An arginine stood out in the binding site of the target, an ABM domain-containing protein: a charged side chain on a strand, in a largely hydrophobic surface flanked by helices. The binder was a three-helix minibinder of 67 residues. Nothing here was measured, and every structure and outcome was a computed prediction.

Target sequence: MIAVIFEVQVAEGKTSEYLDIASELKPLLSDIDGFISIERFQSLTNDSKVLSLSFWRDEEAIQEWRNLESHRFAQLKGRSGVFESYRLRVGGVIRDYGMDIRSEAPKDSIDAHG

Starting design: DEEEEEERRERLIELFRELRELFREFLENGDAEEFLRLFREAIRDYGYSESMFSIIFIVFFELQLLQ

Backbone model:
Amino acid sequence: MIAVIFEVQVAEGKTSEYLDIASELKPLLSDIDGFISIERFQSLTNDSKVLSLSFWRDEEAIQEWRNLESHRFAQLKGRSGVFESYRLRVGGVIRDYGMDIRSEAPKDSIDAHG
Amino acid sequence: DEEEEEERRERLIELFRELRELFREFLENGDAEEFLRLFREAIRDYGYSESMFSIIFIVFFELQLLQ
Repeated sequence: MIAVIFEVQVAEGKTSEYLDIASELKPLLSDIDGFISIERFQSLTNDSKVLSLSFWRDEEAIQEWRNLESHRFAQLKGRSGVFESYRLRVGGVIRDYGMDIRSEAPKDSIDAHG
Repeated sequence: DEEEEEERRERLIELFRELRELFREFLENGDAEEFLRLFREAIRDYGYSESMFSIIFIVFFELQLLQ
């Protein structure tokens, strides 16, 4: 499972509008083979900073995005004048467990001697 | 009203499909200024003011990064 972490600074006073529009467009992602989930968060210390967290089955499911780091996309970023900053991180999920989902929880000390 | 919300969502999705077609053309021809001009025209025709350009563009950019 792959986690994609997109951090972006949006225009001052526009964070709620960004989040609303992004939420309405979730159907554009849900049909992608290997898409699992997405949720967006506003920073508590910076009202104009948004974190978008998505999960994907594997790297093949997100392979298209790697091609968008092309020369073409760099031209748009510079010419649009829109971006103050963004950062994208792609990582493998080492373990996935929770209160009710324990299948990937770390082996605890009870079984350490087995 | 659920029907009004669904109609609004459908129009927004159609706008973003149009923006994606404009982006595909840009990927082929490399004309960033023409793309940005058409992008602004498309969002204006759907009823967004110029003040909305930046956040719509950022949402669009994010969606392309995830696809």

At the start, binder helix 3 ran through the site, where its Glu62 formed a salt bridge with target Arg40 and hydrogen bonds with target Tyr18 and Ser52. Helix 1 stretched from target Glu24 to target Arg72, and helix 2 covered target Leu76 and Arg79. Below, residues belong to the binder unless marked as the target's.

Round 1. With Phe53→Ser and Ile58→Val, the binder was predicted to hold the target less firmly. In helix 3, Ser53 gave up the phenylalanine's contact with target Val82, while Val58 kept target Tyr18 and Phe83 but no longer reached target Val8, Val10 or Val82. Thinner cover over that last valine may have mattered, though the two effects could not be separated. The starting design remained the running best.

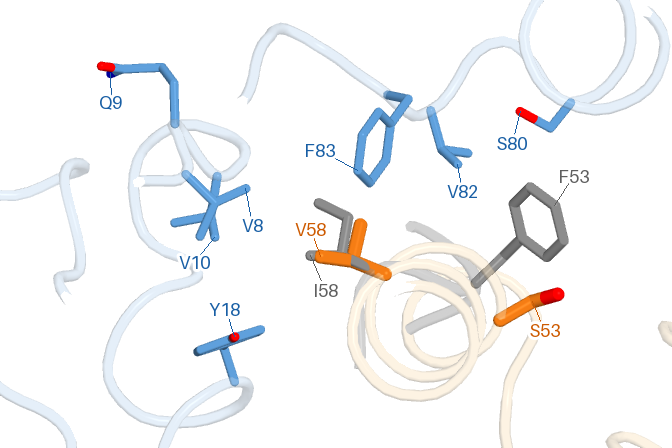
Ile58→Val and Phe53→Ser near target Tyr18, Val82 and Phe83, with old side chains gray, new ones orange and target residues blue. The close-ups each come from a single predicted structure, whose polar contacts are dashed; the text counts only contacts that most of the models share.

Round 2. The computed consequence of Ile55→Val and Leu65→Ser was roughly preserved binding. Val55 met target Lys14, Glu17 and Tyr18 just as isoleucine had. Ser65, near the end of helix 3, left target Phe6 and only grazed target Arg66. The lost bulk appeared dispensable, but the pair was not carried forward.

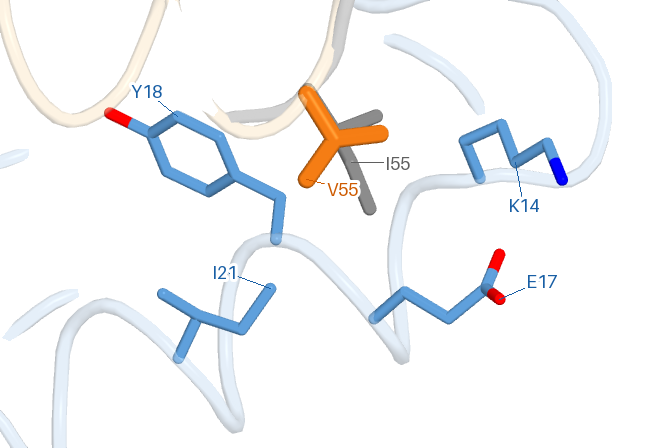
Ile55→Val beside target Lys14, Glu17, Tyr18 and Ile21.

Round 3. Under Met52→His, Phe53→Tyr, Ser54→Val and Gln64→Tyr, the modelled affinity moved downward. His52 turned packing against target Glu17 into a hydrogen bond, and positions 53 and 54 stayed against target Val82. Tyr64 lost the glutamine's contact with target Phe73, and Ile58 slipped off target Val10. The lost packing may have outweighed the new bond, and the set was dropped.

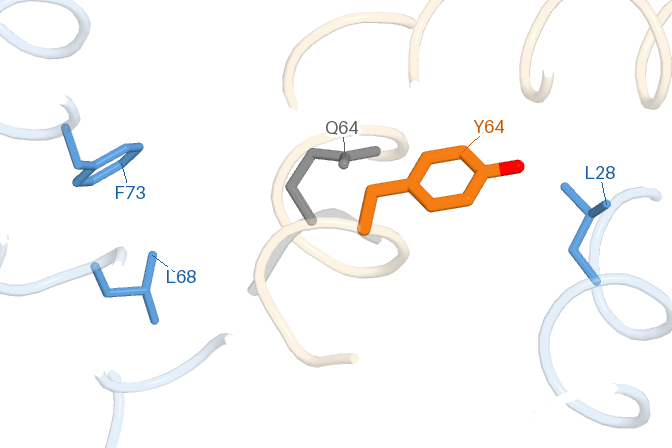
Gln64→Tyr with target Leu28, Leu68 and Phe73.

Round 4. With Glu28→Gln, Gly30→Trp, Tyr48→Met and Leu63→Phe, the binder was expected to grip the target less firmly. Positions 28 and 48 lost faint contacts with target Arg72 and Ile21 respectively, while Trp30, in a loop, settled against that arginine. Phe63 touched target Leu25 and Leu29 as leucine had. These contacts did not explain the decline. Nothing was kept.

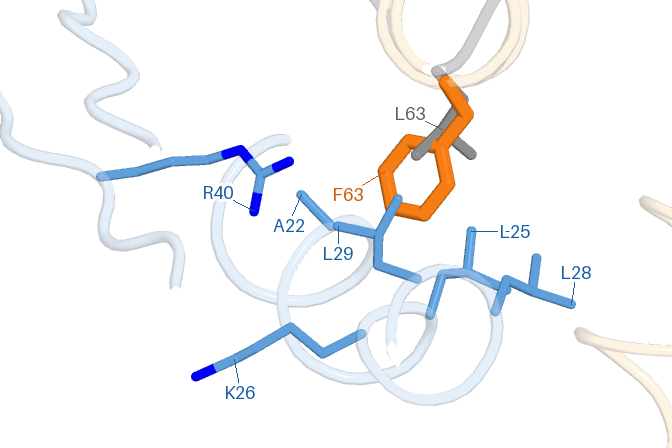
Leu63→Phe among target Leu25, Leu28, Leu29 and Arg40.

Round 5. The predicted consequence of Phe26→Tyr and Ile55→Val was strengthened binding. Tyr26 in helix 1 kept the ring's packing against target Arg72 and Leu76 and added hydrogen bonds to target Gln75 and the backbone of target Arg72. Val55 held target Lys14 and Tyr18 but lost target Glu17. A hydroxyl finding polar partners at no cost in packing was a plausible reason, although it was not tested alone. Both substitutions entered the running best.

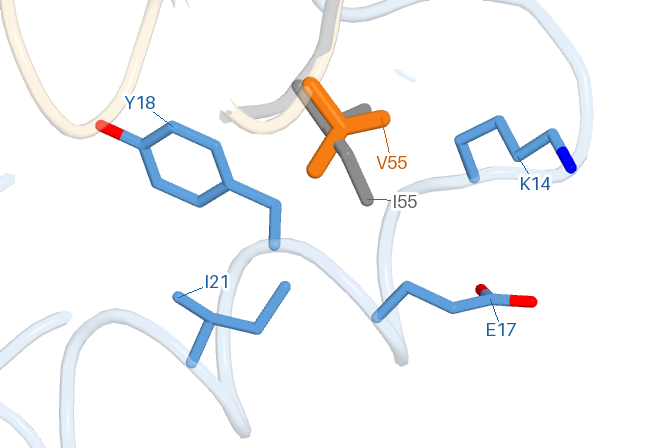
Ile55→Val and the surrounding target Lys14, Glu17 and Tyr18.

Round 6. Under Arg9→His, Tyr26→Ser, Phe61→Tyr and Leu66→Gln, the computed affinity fell steeply. No reliable bound arrangement emerged, so only the old contacts could be read. Arg9 had paired with target Glu24, and Tyr26 had bonded to target Arg72 and Gln75. Phe61 had sat among target Phe6, Phe73, Phe83 and Tyr86, and Leu66 against target Val4, Leu29 and Trp56. Polar groups may have been costly in those oily surroundings. The running best stood.

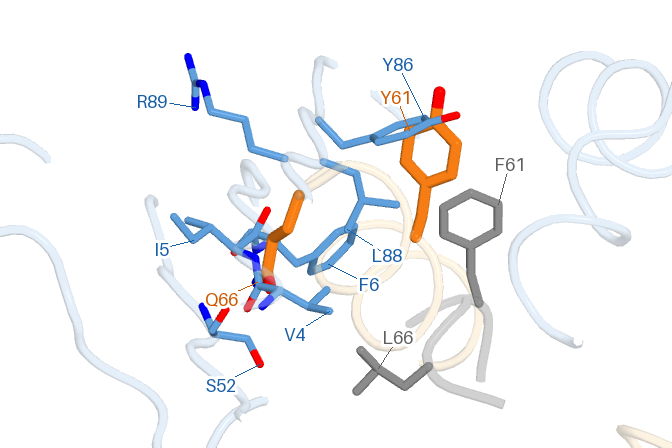
Phe61→Tyr and Leu66→Gln, laid onto the earlier design's pose, near target Val4, Phe6 and Tyr86.

Round 7. With Leu12→Pro, Leu27→Gly, Ile58→Glu and Glu62→Asp, the binder was predicted to hold the target far less firmly. It could not be placed with confidence and was discarded. Proline and glycine could have destabilized helix 1, where the leucines had met target Glu24, Leu25 and Arg72. Glu58 brought charge to a position that had faced target Val8, Val82 and Phe83, and the shorter Asp62 may have fallen short of target Arg40.

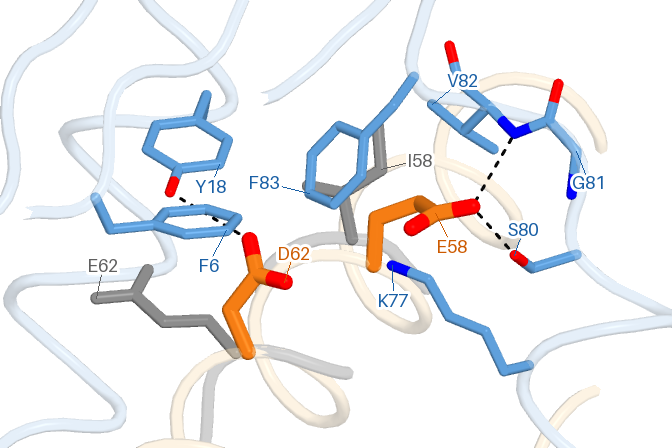
Ile58→Glu and Glu62→Asp with target Phe6, Tyr18, Val82 and Phe83.

Round 8. The modelled consequence of Leu27→Val and Gln64→Met was stronger binding. Val27 kept the backbone hydrogen bond to target Arg72 but shifted its packing from that residue to target Glu69. Met64 lay against target Phe73 as glutamine had, and its less polar side chain perhaps suited the ring better. Neither could be credited alone, and both joined the running best.

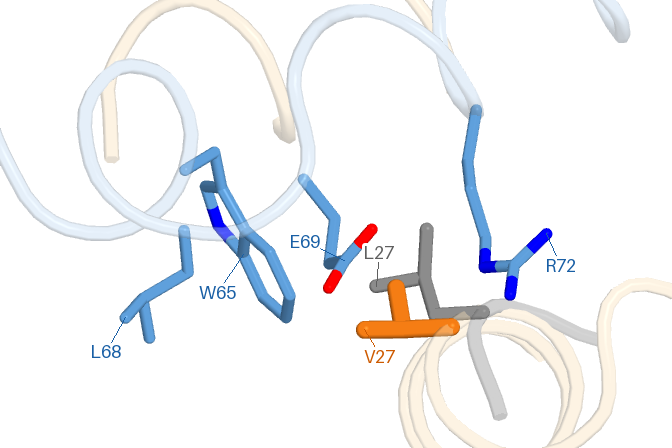
Leu27→Val beside target Trp65, Leu68, Glu69 and Arg72.

Round 9. Under Arg9→Lys, Glu33→Asp, Leu66→Met and Gln67→Met, the predicted affinity hardly moved. Lys9 stayed against target Glu24, and Asp33 retained the salt bridge to target Arg79. Met66 exchanged target Val4 for target Ile38, while the terminal Met67 traded backbone hydrogen bonds for packing on target Leu29 and Ile32. Charges were conserved and the trades seemed to balance. The running best was unchanged.

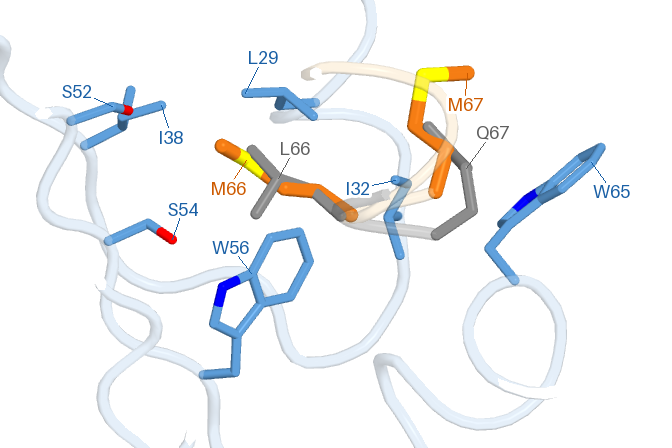
Leu66→Met and Gln67→Met near target Leu29, Ile32, Ile38 and Trp56.

Round 10. With Phe16→Asp, Arg17→Met, Phe23→Met and Ser51→Tyr, the binder's computed hold on the target was far weaker. No trustworthy pose was found. In helix 1, Phe16 had covered target Ile21, Leu25 and Leu28, Arg17 had leaned on target Leu28, and Phe23 had met target Phe73 and Leu76. Ser51 had only brushed target Lys14. An aspartate facing the aliphatic patch was one likely liability, and the set was rejected.

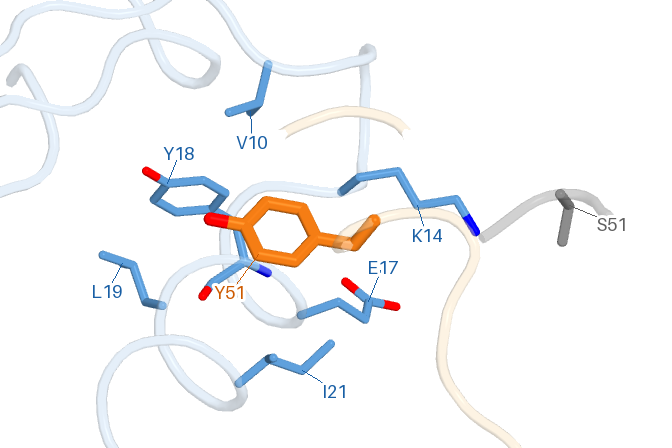
Ser51→Tyr, laid onto the earlier design's pose, near target Lys14, Glu17 and Tyr18.

Round 11. The expected consequence of Arg17→Asn and Tyr26→Pro was greatly weakened binding. Asn17 scarcely reached target Leu28, and Pro26 lost the tyrosine's contacts with target Arg72, Gln75 and Leu76. Neighbouring Val27 also lost its backbone hydrogen bond to target Arg72, which suggested that proline had distorted the end of helix 1. Neither substitution was retained.

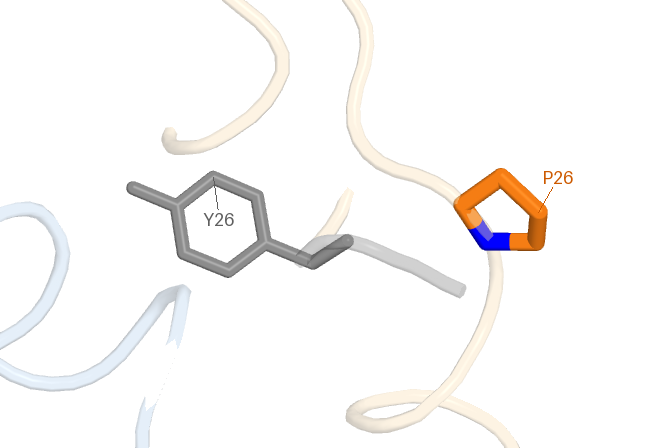
Tyr26→Pro, with the old binder laid onto the new pose.

Round 12. Under Arg9→Tyr and Phe57→Arg, the modelled affinity dropped sharply. Tyr9 still rested on target Glu24. Phe57 had packed against target Leu76, Ser80, Val82 and Phe83, whereas Arg57 bonded to the backbone of target Val82 and formed a salt bridge with target Glu84. The polar links apparently could not replace a ring in a hydrophobic patch, and the pair was set aside.

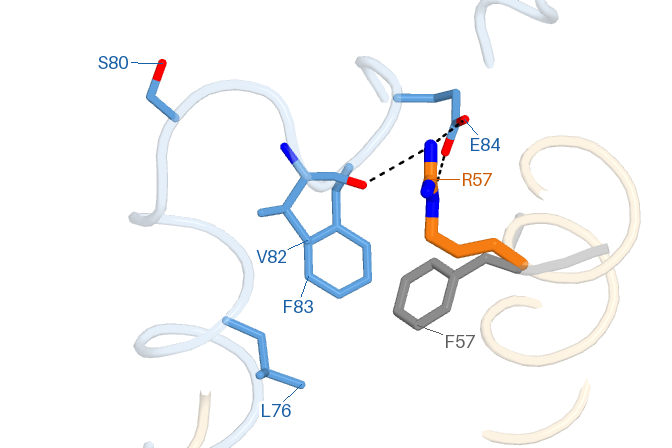
Phe57→Arg among target Leu76, Val82, Phe83 and Glu84.

Round 13. With Val27→Leu, Tyr48→Phe, Ser54→Pro and Ile58→Ala, the binder was predicted to hold the target about as firmly. Leu27 spread over target Trp65, Leu68 and Arg72, Phe48 left target Ile21, and Pro54 stayed on target Val82. Ala58 lost target Val8 and Val82 but kept target Tyr18 and Phe83. Either bulk at 58 was unnecessary or gains elsewhere offset its loss. The variant was not adopted.

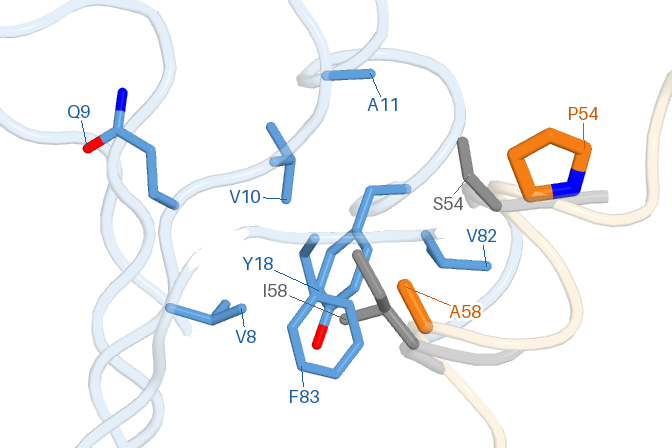
Ile58→Ala and Ser54→Pro near target Val8, Tyr18, Val82 and Phe83.

Round 14. The computed consequence of Phe23→Leu, Gly30→Gln, Glu33→Ser and Phe53→Leu was much weaker binding. Leu23 kept target Phe73 but lost target Leu76, and Ser33 reduced the salt bridge with target Arg79 to a hydrogen bond. Tyr26 also lost its bond to target Gln75. Gln30 packed on target Arg72, and Leu53 remained on target Val82. Several losses along one target helix may have added up. Nothing was carried forward.

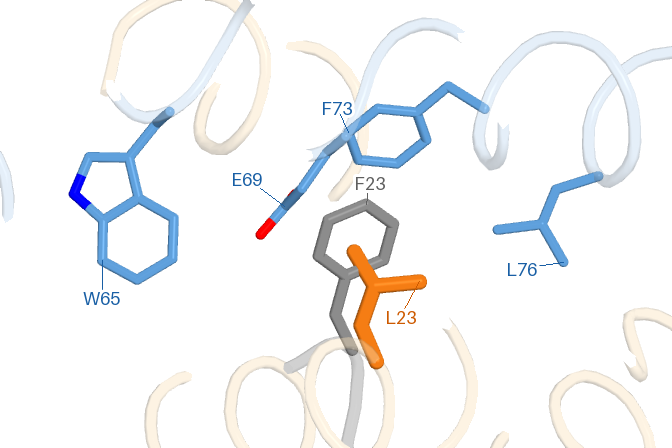
Phe23→Leu with target Trp65, Glu69, Phe73 and Leu76.

Round 15. Under Val55→Asp and Gln67→Met, the predicted affinity stayed about level. Asp55 kept the valine's neighbours and gained a hydrogen bond to the backbone of target Tyr18, perhaps offsetting repulsion from target Glu17. Met67 again swapped backbone bonds for packing on target Leu29 and Ile32. The running best stayed in place.

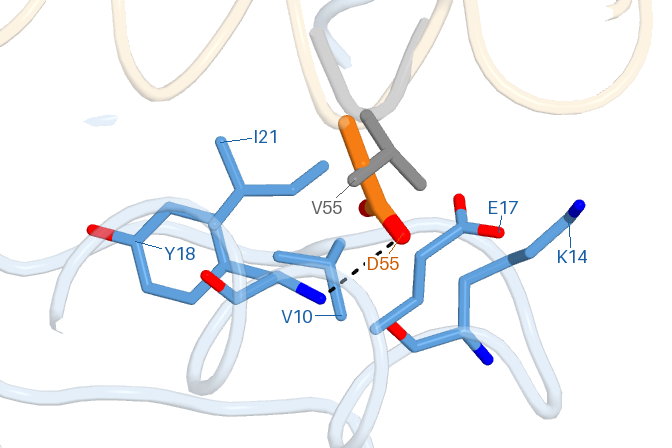
Val55→Asp beside target Lys14, Glu17 and Tyr18.

Round 16. With Arg9→Lys, Leu12→Pro, Asn29→Ser and Glu33→Gln, the modelled binder held the target less firmly. Lys9 lost steady contact with target Glu24, and neutral Gln33 gave up the salt bridge to target Arg79. Pro12 still met target Glu24 and Leu25, and position 29 still only skimmed target Arg72. The missing charge pair and strain from proline in helix 1 were both possible causes. The set was dropped.

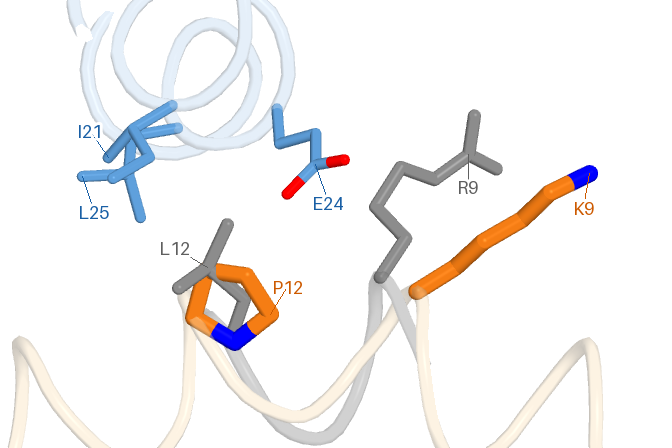
Leu12→Pro and Arg9→Lys near target Ile21, Glu24 and Leu25.

Round 17. The predicted consequence of Asn29→Ser, Ile58→Ala, Leu63→Met and Leu65→Ser was strengthened binding. Met63 added target Leu28 to the leucine's contacts with target Leu25 and Leu29. Ser65 exchanged packing on target Phe6, Phe73 and Leu88 for a hydrogen bond to target Trp65. Ala58 kept only target Tyr18, and Ser29 remained marginal. Smaller and more flexible side chains may have let helix 3 settle better, though no single cause was isolated. All four entered the running best.

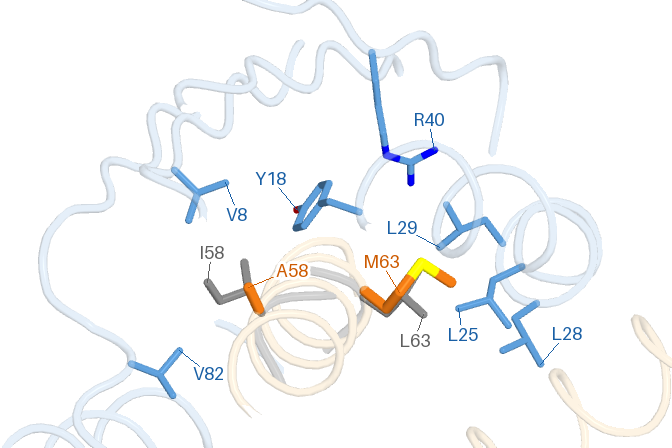
Ile58→Ala and Leu63→Met with target Tyr18, Leu25, Leu28 and Leu29.

Round 18. Under Tyr48→Lys, Val55→Met, Glu62→Leu and Leu66→Trp, the computed affinity moved far downward. The bound position became uncertain. Leu62 could not have reproduced the glutamate's bonds to target Tyr18, Arg40 and Ser52, and Trp66 may have crowded target Val4 and Leu29. Tyr48 had been peripheral, and Val55 had lain against target Lys14, Glu17 and Tyr18. None of the substitutions was kept.

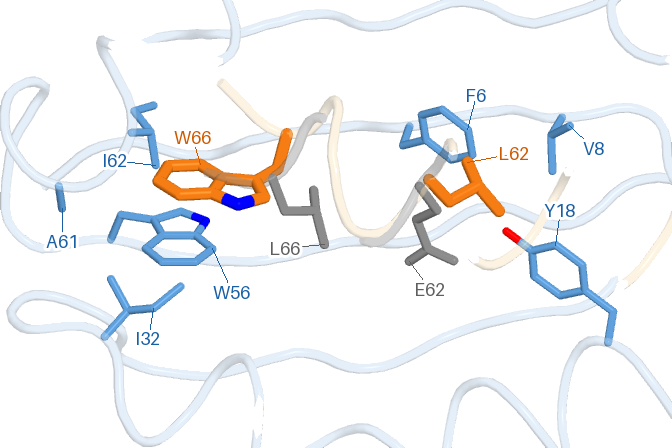
Leu66→Trp and Glu62→Leu, laid onto the earlier design's pose, near target Phe6, Tyr18, Ile32 and Trp56.

The overall best was the design from round 17, carrying Phe26→Tyr, Leu27→Val, Asn29→Ser, Ile55→Val, Ile58→Ala, Leu63→Met, Gln64→Met and Leu65→Ser. It was predicted to bind far better than the start, with a confidently modelled interface.

Final design: DEEEEEERRERLIELFRELRELFREYVESGDAEEFLRLFREAIRDYGYSESMFSVIFAVFFEMMSLQ

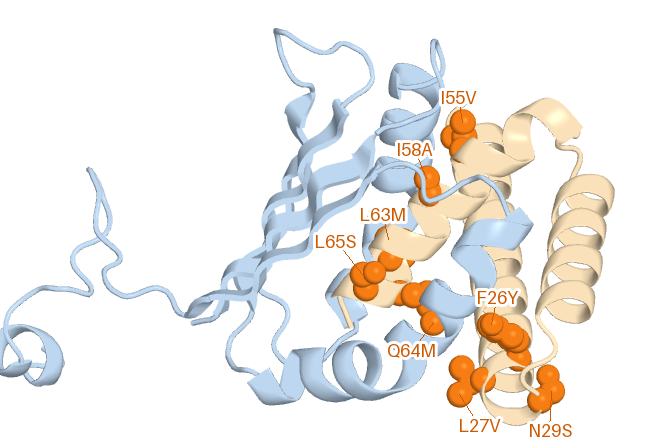
The whole final complex, with the target pale blue, the binder pale orange and side chains that differ from the start as orange spheres.

The predictions favored a hydrophobic helix 3 built around a polar anchor, Glu62, which met target Arg40, Tyr18 and Ser52. Around it they favored rings at 57 and 61 against target Phe73 and Phe83, methionines at 63 and 64, and leucine or methionine at 66. Positions 58 and 65 could be small, and 55 and 67 accepted varied chemistry. On helix 1 they favored Phe16 over target Ile21 and Leu25, Phe23 against target Phe73, and a tyrosine at 26 that both packed and hydrogen-bonded. Variants that kept an acid at 33, near target Arg79, fared better than those that removed it.

Because substitutions always came in groups, the things to avoid remained inferences: charge at 16, 57 or 58, added polarity at 61 or 66, proline in helix 1, loss of the ring at 23 or 26, and a shorter or uncharged side chain in place of Glu62.